A binder for this site on the DUF2195 family protein from Pseudomonadota has to satisfy two kinds of chemistry at once. The target's strands offer nonpolar side chains to cover and backbone groups to pair with, while an adjoining loop carries serines and acidic residues that are costly to bury without hydrogen bonds. All structures and outcomes here are model predictions, untested by experiment.

Target sequence: MAARKYKFIFVFLVSSCAVANDSGSINISNQLSSCITVTNTAVSEDSEIPVFSFDLKVDKPISECGCKSALGAYTVYTISGDFKSYILGGKVGFIASSHKLLPLSAEKKLINKKKLVIELSCAQPD

Starting design, a 63-residue minibinder: MSEKVRKKAEKYKKLFSKYGNFKVEIKIRGNRFSLRLTSDKFRAIAYFRINENGDVILERFEQ

Modelled complex:
């Protein structure tokens, strides 16, 4: 049981780790991949609030990837057929290597059995 | 201040506490509340709104 989780985590950036629900998948769209690395990804199964966790490694400042500051963002959306539906987002510091916990929705049922994309990008200007 | 909003805020404080040993501060402003989550290695703010039907909407999360 534990060994399967480790295998799936390794390939998370290319394909979904299919330990999720029957028809759901979670894709990480790292728009800053030349600057930051995302590893040890997991989504909680034990709470009403689904939380995406990962280890952030900052390989170089995200200003070198076109960002205007060290502040990045995450955006969660679902894909249903050809349509994207926004769920949640926020600003996330991509300054130093750290462990991140990012909620995906207020309730698990809002994303249940859906294809999710978690996009990591530059923060929009204020 | 609505007791309904405070009860929802306390519920979500408990839910977030399951993810770590955070100190959780609640701030309530009308139909909105926020949770400030802090520990030695973690700082975040979650912003919520309660709509007319009583549904809780997580509007933004910053870390």
């Amino acid at each position: 049981m534990a060994a399967r989780k480790y295998k799936f985590i390794f390939v998370f950036l290319v394909s979904s780790c299919a330990v999720a629900n029957d028809s759901g998948s979670i894709n990480i769209s790292n728009q800053l991949s030349s600057c930051i690395t995302v590893t040890n990804t997991a989504v909680s199964e034990d709470s009403e609030i689904p939380v995406f966790s990962f280890d952030l490694k900052v390989d170089k400042p995200i200003s070198e990837c076109g960002c205007k500051s060290a502040l990045g963002a995450y955006t969660v959306y679902t894909i249903s057929g050809d349509f994207k539906s926004y769920i949640l987002g926020g600003k996330v510091g991509f300054i130093a290597s750290s462990h991140k916990l990012l909620p995906l929705s207020a309730e698990k049922k809002l994303i249940n059995k859906k294809k999710l994309v978690i996009e990591l990008s530059c923060a929009q200007p204020d | 201040m609505s007791e309904k909003v405070r009860k929802k805020a306390e519920k979500y404080k408990k839910l977030f506490s399951k993810y770590g040993n955070f100190k959780v501060e609640i701030k309530i402003r009308g139909n909105r509340f926020s949770l400030r989550l802090t520990s030695d290695k973690f700082r975040a703010i979650a912003y919520f709104r309660i709509n007319e039907n009583g549904d809780v909407i997580l509007e933004r999360f910053e870390q």

The binder's first helix lies against the target loop around I49, and its fourth strand pairs with the target backbone at G89, K91 and G93.

## Round 1: F61V

Think of F61V as a predicted downgrade to binding. In the binder's fourth strand, F61 rests against target Y74, L102 and P103 and makes a backbone hydrogen bond with G89. The variant cannot be placed reliably, so its contacts are unknown, but valine is probably too small to replace the ring. The starting design remains the running best.

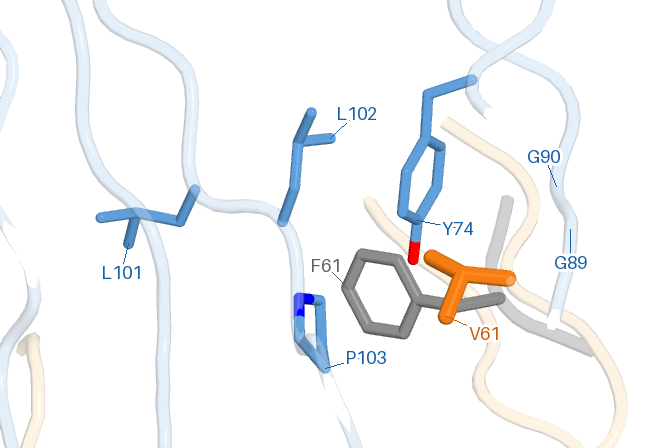
F61V near target Y74, G89, L102 and P103, with the old side chain gray, the new one orange and target residues blue. The close-ups each come from a single predicted structure, whose polar contacts are dashed; a bond that most other predictions lack is treated as absent in the text.

## Round 2: E62D

Relative to the running best, E62D is predicted to be highly beneficial for binding. Glutamate at this fourth-strand position only grazes target K91, whereas aspartate hydrogen-bonds to its backbone. The shorter side chain plausibly holds the carboxylate at a better distance. Binder Y19 loses a hydrogen bond to target S47, apparently an affordable cost. E62D is carried forward.

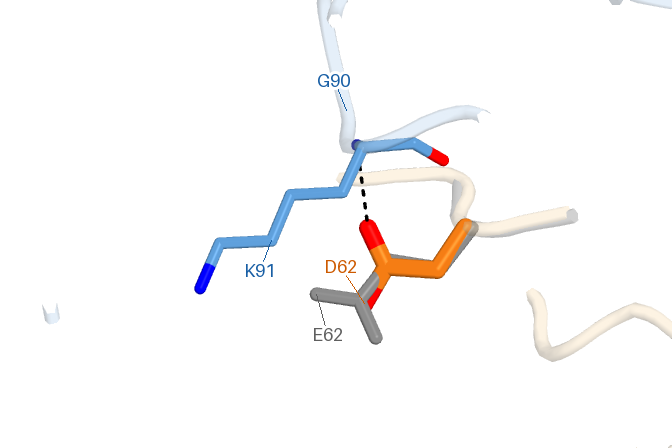
E62D beside target G90 and K91.

## Round 3: L15Q

The modelled effect of L15Q on binding is favorable. In the binder's first helix, leucine lies against target S47, E48 and I49. Glutamine keeps those contacts and adds hydrogen bonds to S47 and the E48 backbone, so an amide seems better suited to this polar loop. Nearby, binder Y19 gains contact with target D46 and hydrogen bonds to the D46 and S47 backbone. L15Q joins E62D in the running best.

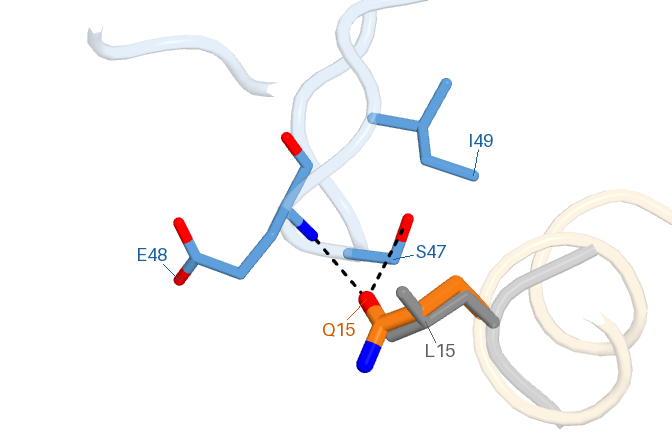
L15Q beside target S47, E48 and I49.

## Round 4: D62Q

For D62Q, the direction of predicted binding is sharply downward. Glutamine leans on target K91 but lacks aspartate's hydrogen bond to its backbone. Binder F61 gains a backbone bond with K91, while binder Q63 loses touch with target L102. Since glutamate also fares much worse than aspartate, the extra length may be the problem. D62 stays.

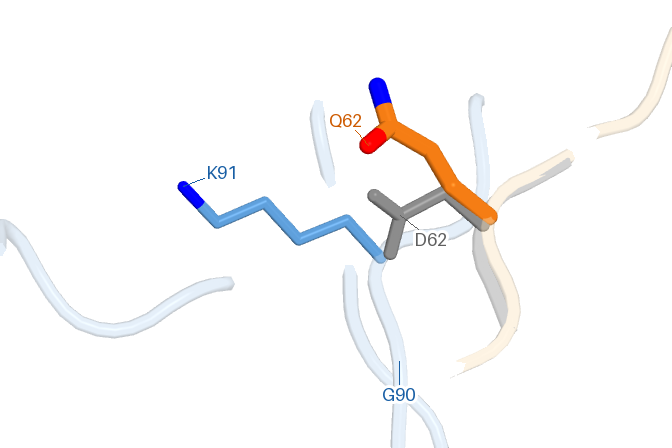
D62Q next to target G90 and K91.

## Round 5: F22V

The expected consequence of F22V is greatly weakened binding. F22, in a binder loop, only brushes target L101, and valine makes no lasting contact. That difference hardly explains so large a drop. Binder Q15 and K18 also lose contacts with target S47, which suggests that the ring helps position the helix. F22 is retained.

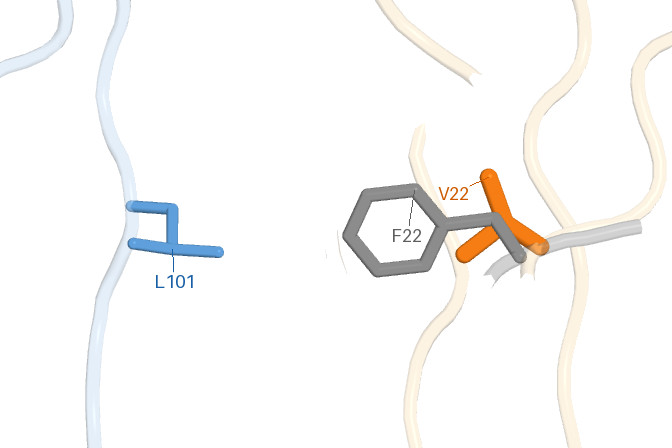
F22V with target L101.

## Round 6: F42Y

F42Y is best read as a downgrade to modelled binding. In the binder's third strand, phenylalanine sits against target L101, and tyrosine keeps only a glancing contact. The added hydroxyl may be awkward to accommodate beside this nonpolar side chain. The mutation is dropped.

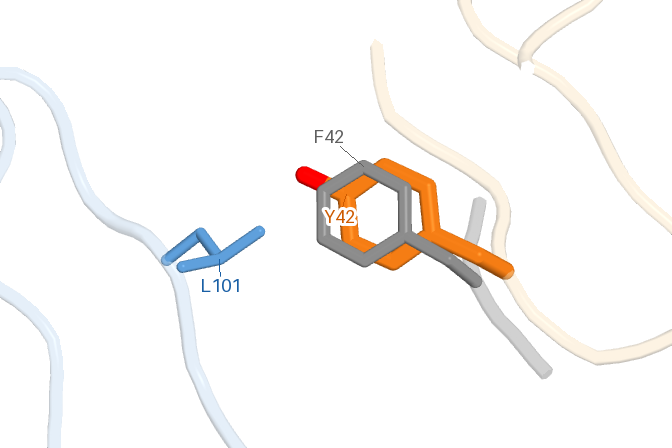
F42Y with target L101.

## Round 7: L58H

Against the running best, L58H is predicted to be neutral for binding. Histidine meets the same target residues as leucine, L88, P103 and A106, and binder R60 gains contact with target G90. This fourth-strand position appears to accept some polarity if the surface stays covered. The running best keeps L58.

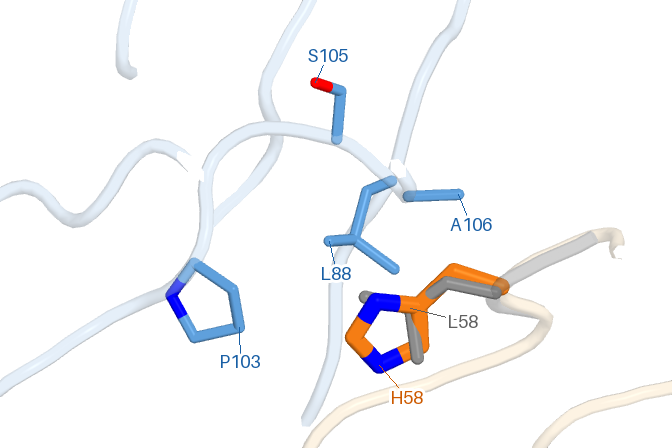
L58H among target L88, P103, S105 and A106.

## Round 8: Q15N+K18N+F42I

The computed effect of Q15N+K18N+F42I on binding is neutral. Binder N15 keeps the backbone hydrogen bond to target S47 and still touches S47 and I49, but loses glutamine's other bonds to the loop. Binder N18, also in the helix, touches S47 as lysine does, and I42 maintains contact with target L101. Position 42 may not need a ring, though offsetting effects cannot be excluded. None of these mutations is kept.

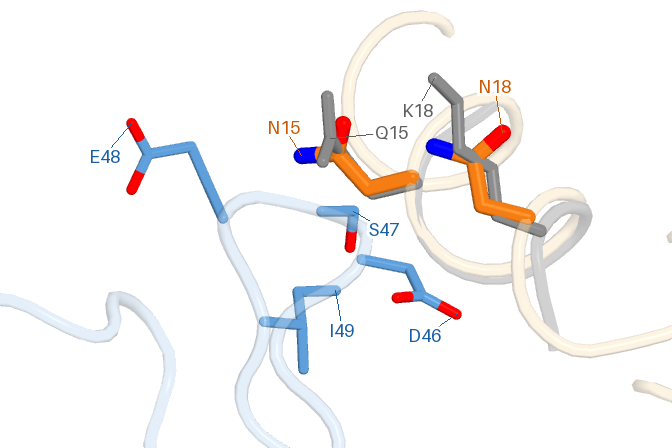
Q15N and K18N along target D46, S47, E48 and I49.

## Round 9: Q15N+E59L+Q63M

With Q15N+E59L+Q63M, predicted binding moves in neither direction. Binder N15 again gives up hydrogen bonds to the loop. In the fourth strand, position 59 only skims target Y86, L88 and G89 with either side chain. Binder M63 loses glutamine's hydrogen bond to the target L101 backbone, but preserves backbone pairing with K91 and G93 and contact with K100 and L102. A flexible, unbranched side chain seems an adequate substitute there. The running best is unchanged.

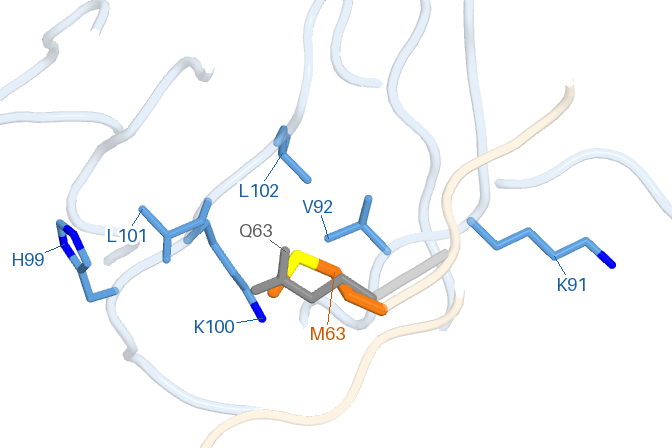
Q63M near target K91, K100, L101 and L102.

## Round 10: E59L+D62K+Q63V

The predicted consequence of E59L+D62K+Q63V is much weaker binding. No dependable arrangement of the complex emerges, so the new contacts are unknown. D62K replaces the aspartate that bonds to target K91 with a positive charge beside that lysine, and Q63V removes the amide that reaches the target L101 backbone. Either could hurt, but neither is isolated. The set is discarded.

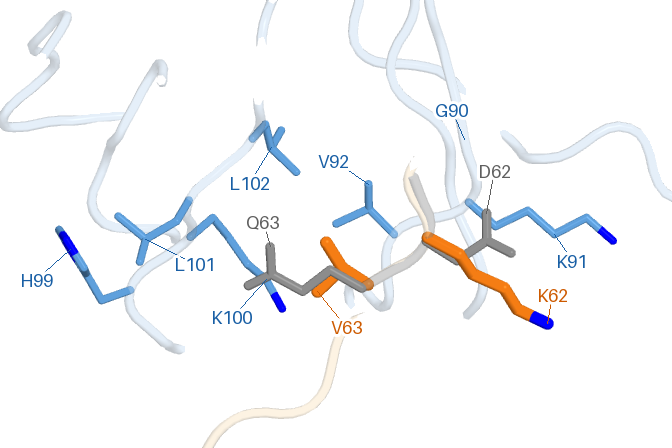
Q63V and D62K, laid onto the earlier design's pose, near target G90, K91, K100 and L101.

## Round 11: F42Y+R60W+D62K

Think of F42Y+R60W+D62K as a large downgrade to predicted binding. Binder Y42 here touches target L101 and hydrogen-bonds to its backbone, and W60 covers target G89, G90 and K91, where arginine makes little contact with the strand. Binder F61 also gains a backbone bond with K91. However, K62 loses aspartate's bond to that residue, and binder Q15, K18 and Y19 each lose an interaction with the target loop. D62K is a reasonable suspect given round 4, though the cause may be shared. None is carried forward.

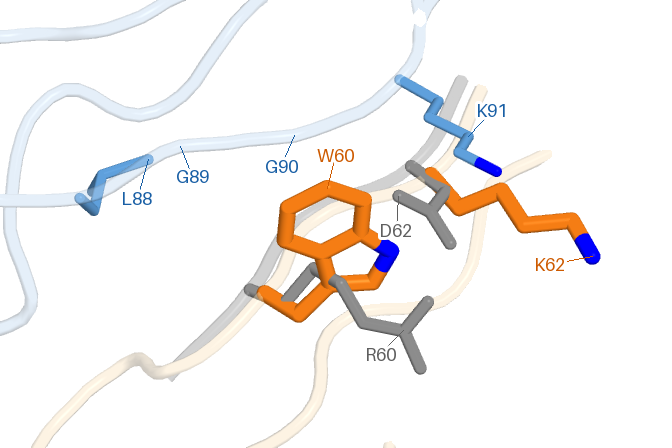
R60W and D62K along target L88, G89, G90 and K91.

## Round 12: D62P

Compared with the running best, D62P is expected to be strongly detrimental to binding. The variant's position on the target is too uncertain to read contacts from. Proline removes the carboxylate that bonds to the target K91 backbone, and its ring probably distorts the binder strand between the pairing residues F61 and Q63. Aspartate stays.

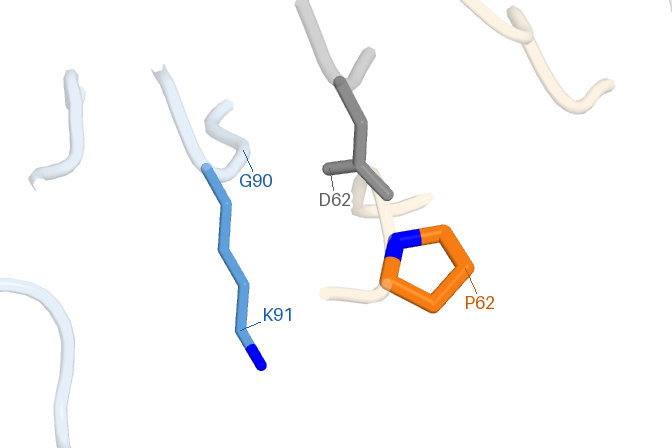
D62P, superimposed on the earlier design's pose, beside target G90 and K91.

## Round 13: K14R+Q15L+F22I

The modelled effect of K14R+Q15L+F22I on binding is severely detrimental. Binder helix position 14 has no stable target contact as lysine or arginine. L15 forfeits the hydrogen bonds to target S47 and E48, and I22 loses the ring's light touch on target L101. Binder F16, K18 and Y19 also shed interactions, although L58 gains contact with target S105. The result agrees with rounds 3 and 5, but cannot be assigned to one mutation. The running best stands.

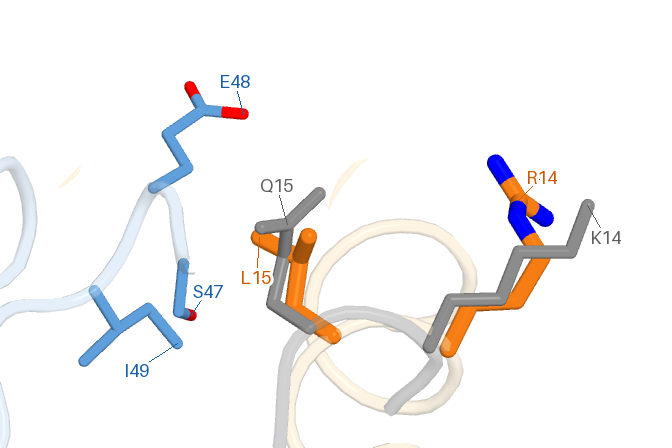
Q15L and K14R with target S47, E48 and I49.

## Round 14: F42L

For F42L, computed binding shows no clear shift either way. Leucine in the binder's third strand contacts target L101 as phenylalanine does, while binder Q63 loses contact with target L102. Taken with the isoleucine and tyrosine variants, this suggests that nonpolar character matters more here than aromaticity. F42 remains.

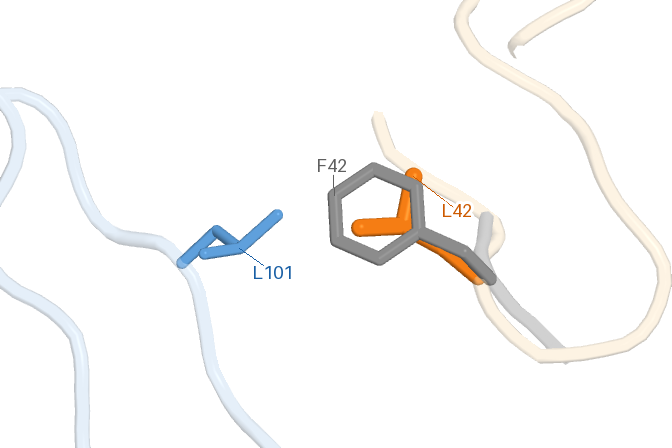
F42L with target L101.

## Round 15: Q15E+Y19L+F61W

The predicted consequence of Q15E+Y19L+F61W is strengthened binding. Binder E15 preserves glutamine's hydrogen bonds to target S47 and E48. Further along the helix, L19 gives up tyrosine's hydrogen bonds to the loop and touches only target S47 and V51.

Binder W61 retains contact with target Y74 and P103 and pairing with G89. It loses contact with L102 but adds a hydrogen bond to the L101 backbone, presumably through the indole NH that phenylalanine lacks. Binder F22 also settles against target L101, while K18 and Q63 lose contact with target S47 and L102, respectively. The new bond is an attractive explanation, but no variant isolates it. All three mutations are carried forward.

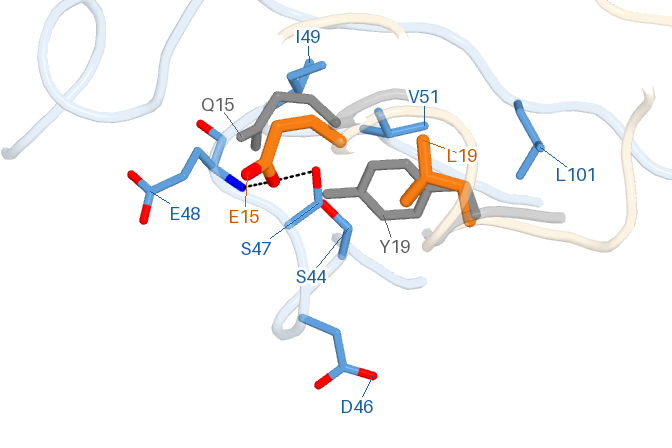
Y19L and Q15E with target S44, D46, S47, E48, I49 and V51.

## Round 16: Q63F

Q63F amounts to a major downgrade to expected binding. At the binder's C terminus, phenylalanine keeps the backbone pairing with target K91 and G93, still touches K100 and adds contact with V92. It loses the hydrogen bond to the target L101 backbone, and binder L19 parts from target S47. Methionine lacks that bond too in the neutral round 9, so the rigid bulk of the ring may be the greater problem. Q63 is kept.

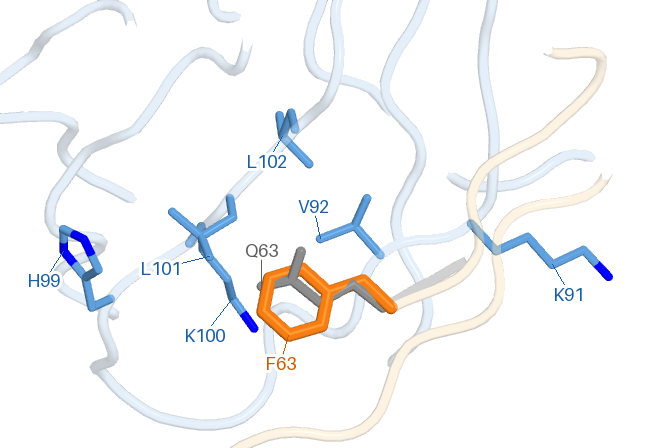
Q63F near target K91, V92, K100 and L101.

## The resulting design

The best design overall comes from round 15. It differs from the start by L15E+Y19L+F61W+E62D, has a confidently modelled interface and is predicted to bind far better.

Final sequence: MSEKVRKKAEKYKKEFSKLGNFKVEIKIRGNRFSLRLTSDKFRAIAYFRINENGDVILERWDQ

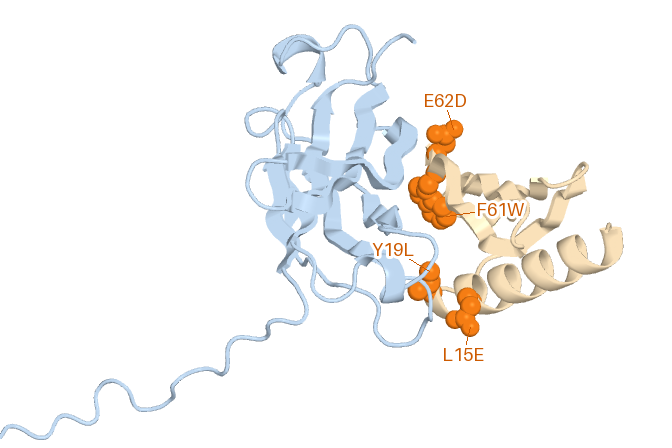
The whole final complex, with the target pale blue, the binder pale orange and side chains that differ from the start as orange spheres.

## What this target wants

The predictions favor a binder strand that pairs with target G89, K91 and G93 through positions 61 and 63. They prefer a large aromatic residue at binder position 61, against target Y74 and P103, and aspartate at 62 to reach the target K91 backbone. Glutamine suits position 63, with methionine tolerated in combination.

On the binder helix, they favor a hydrogen-bonding residue such as glutamine or glutamate at 15, facing target S47 and E48. Binder Y12 and F16 cover target I49 but are never varied. Around target L101, the preference is for phenylalanine at binder position 22 and a nonpolar side chain at 42. Binder position 58 accepts leucine or histidine.

The predictions argue against valine at 61, β-branched residues at 22, tyrosine at 42, phenylalanine at 63, and proline or longer side chains at 62.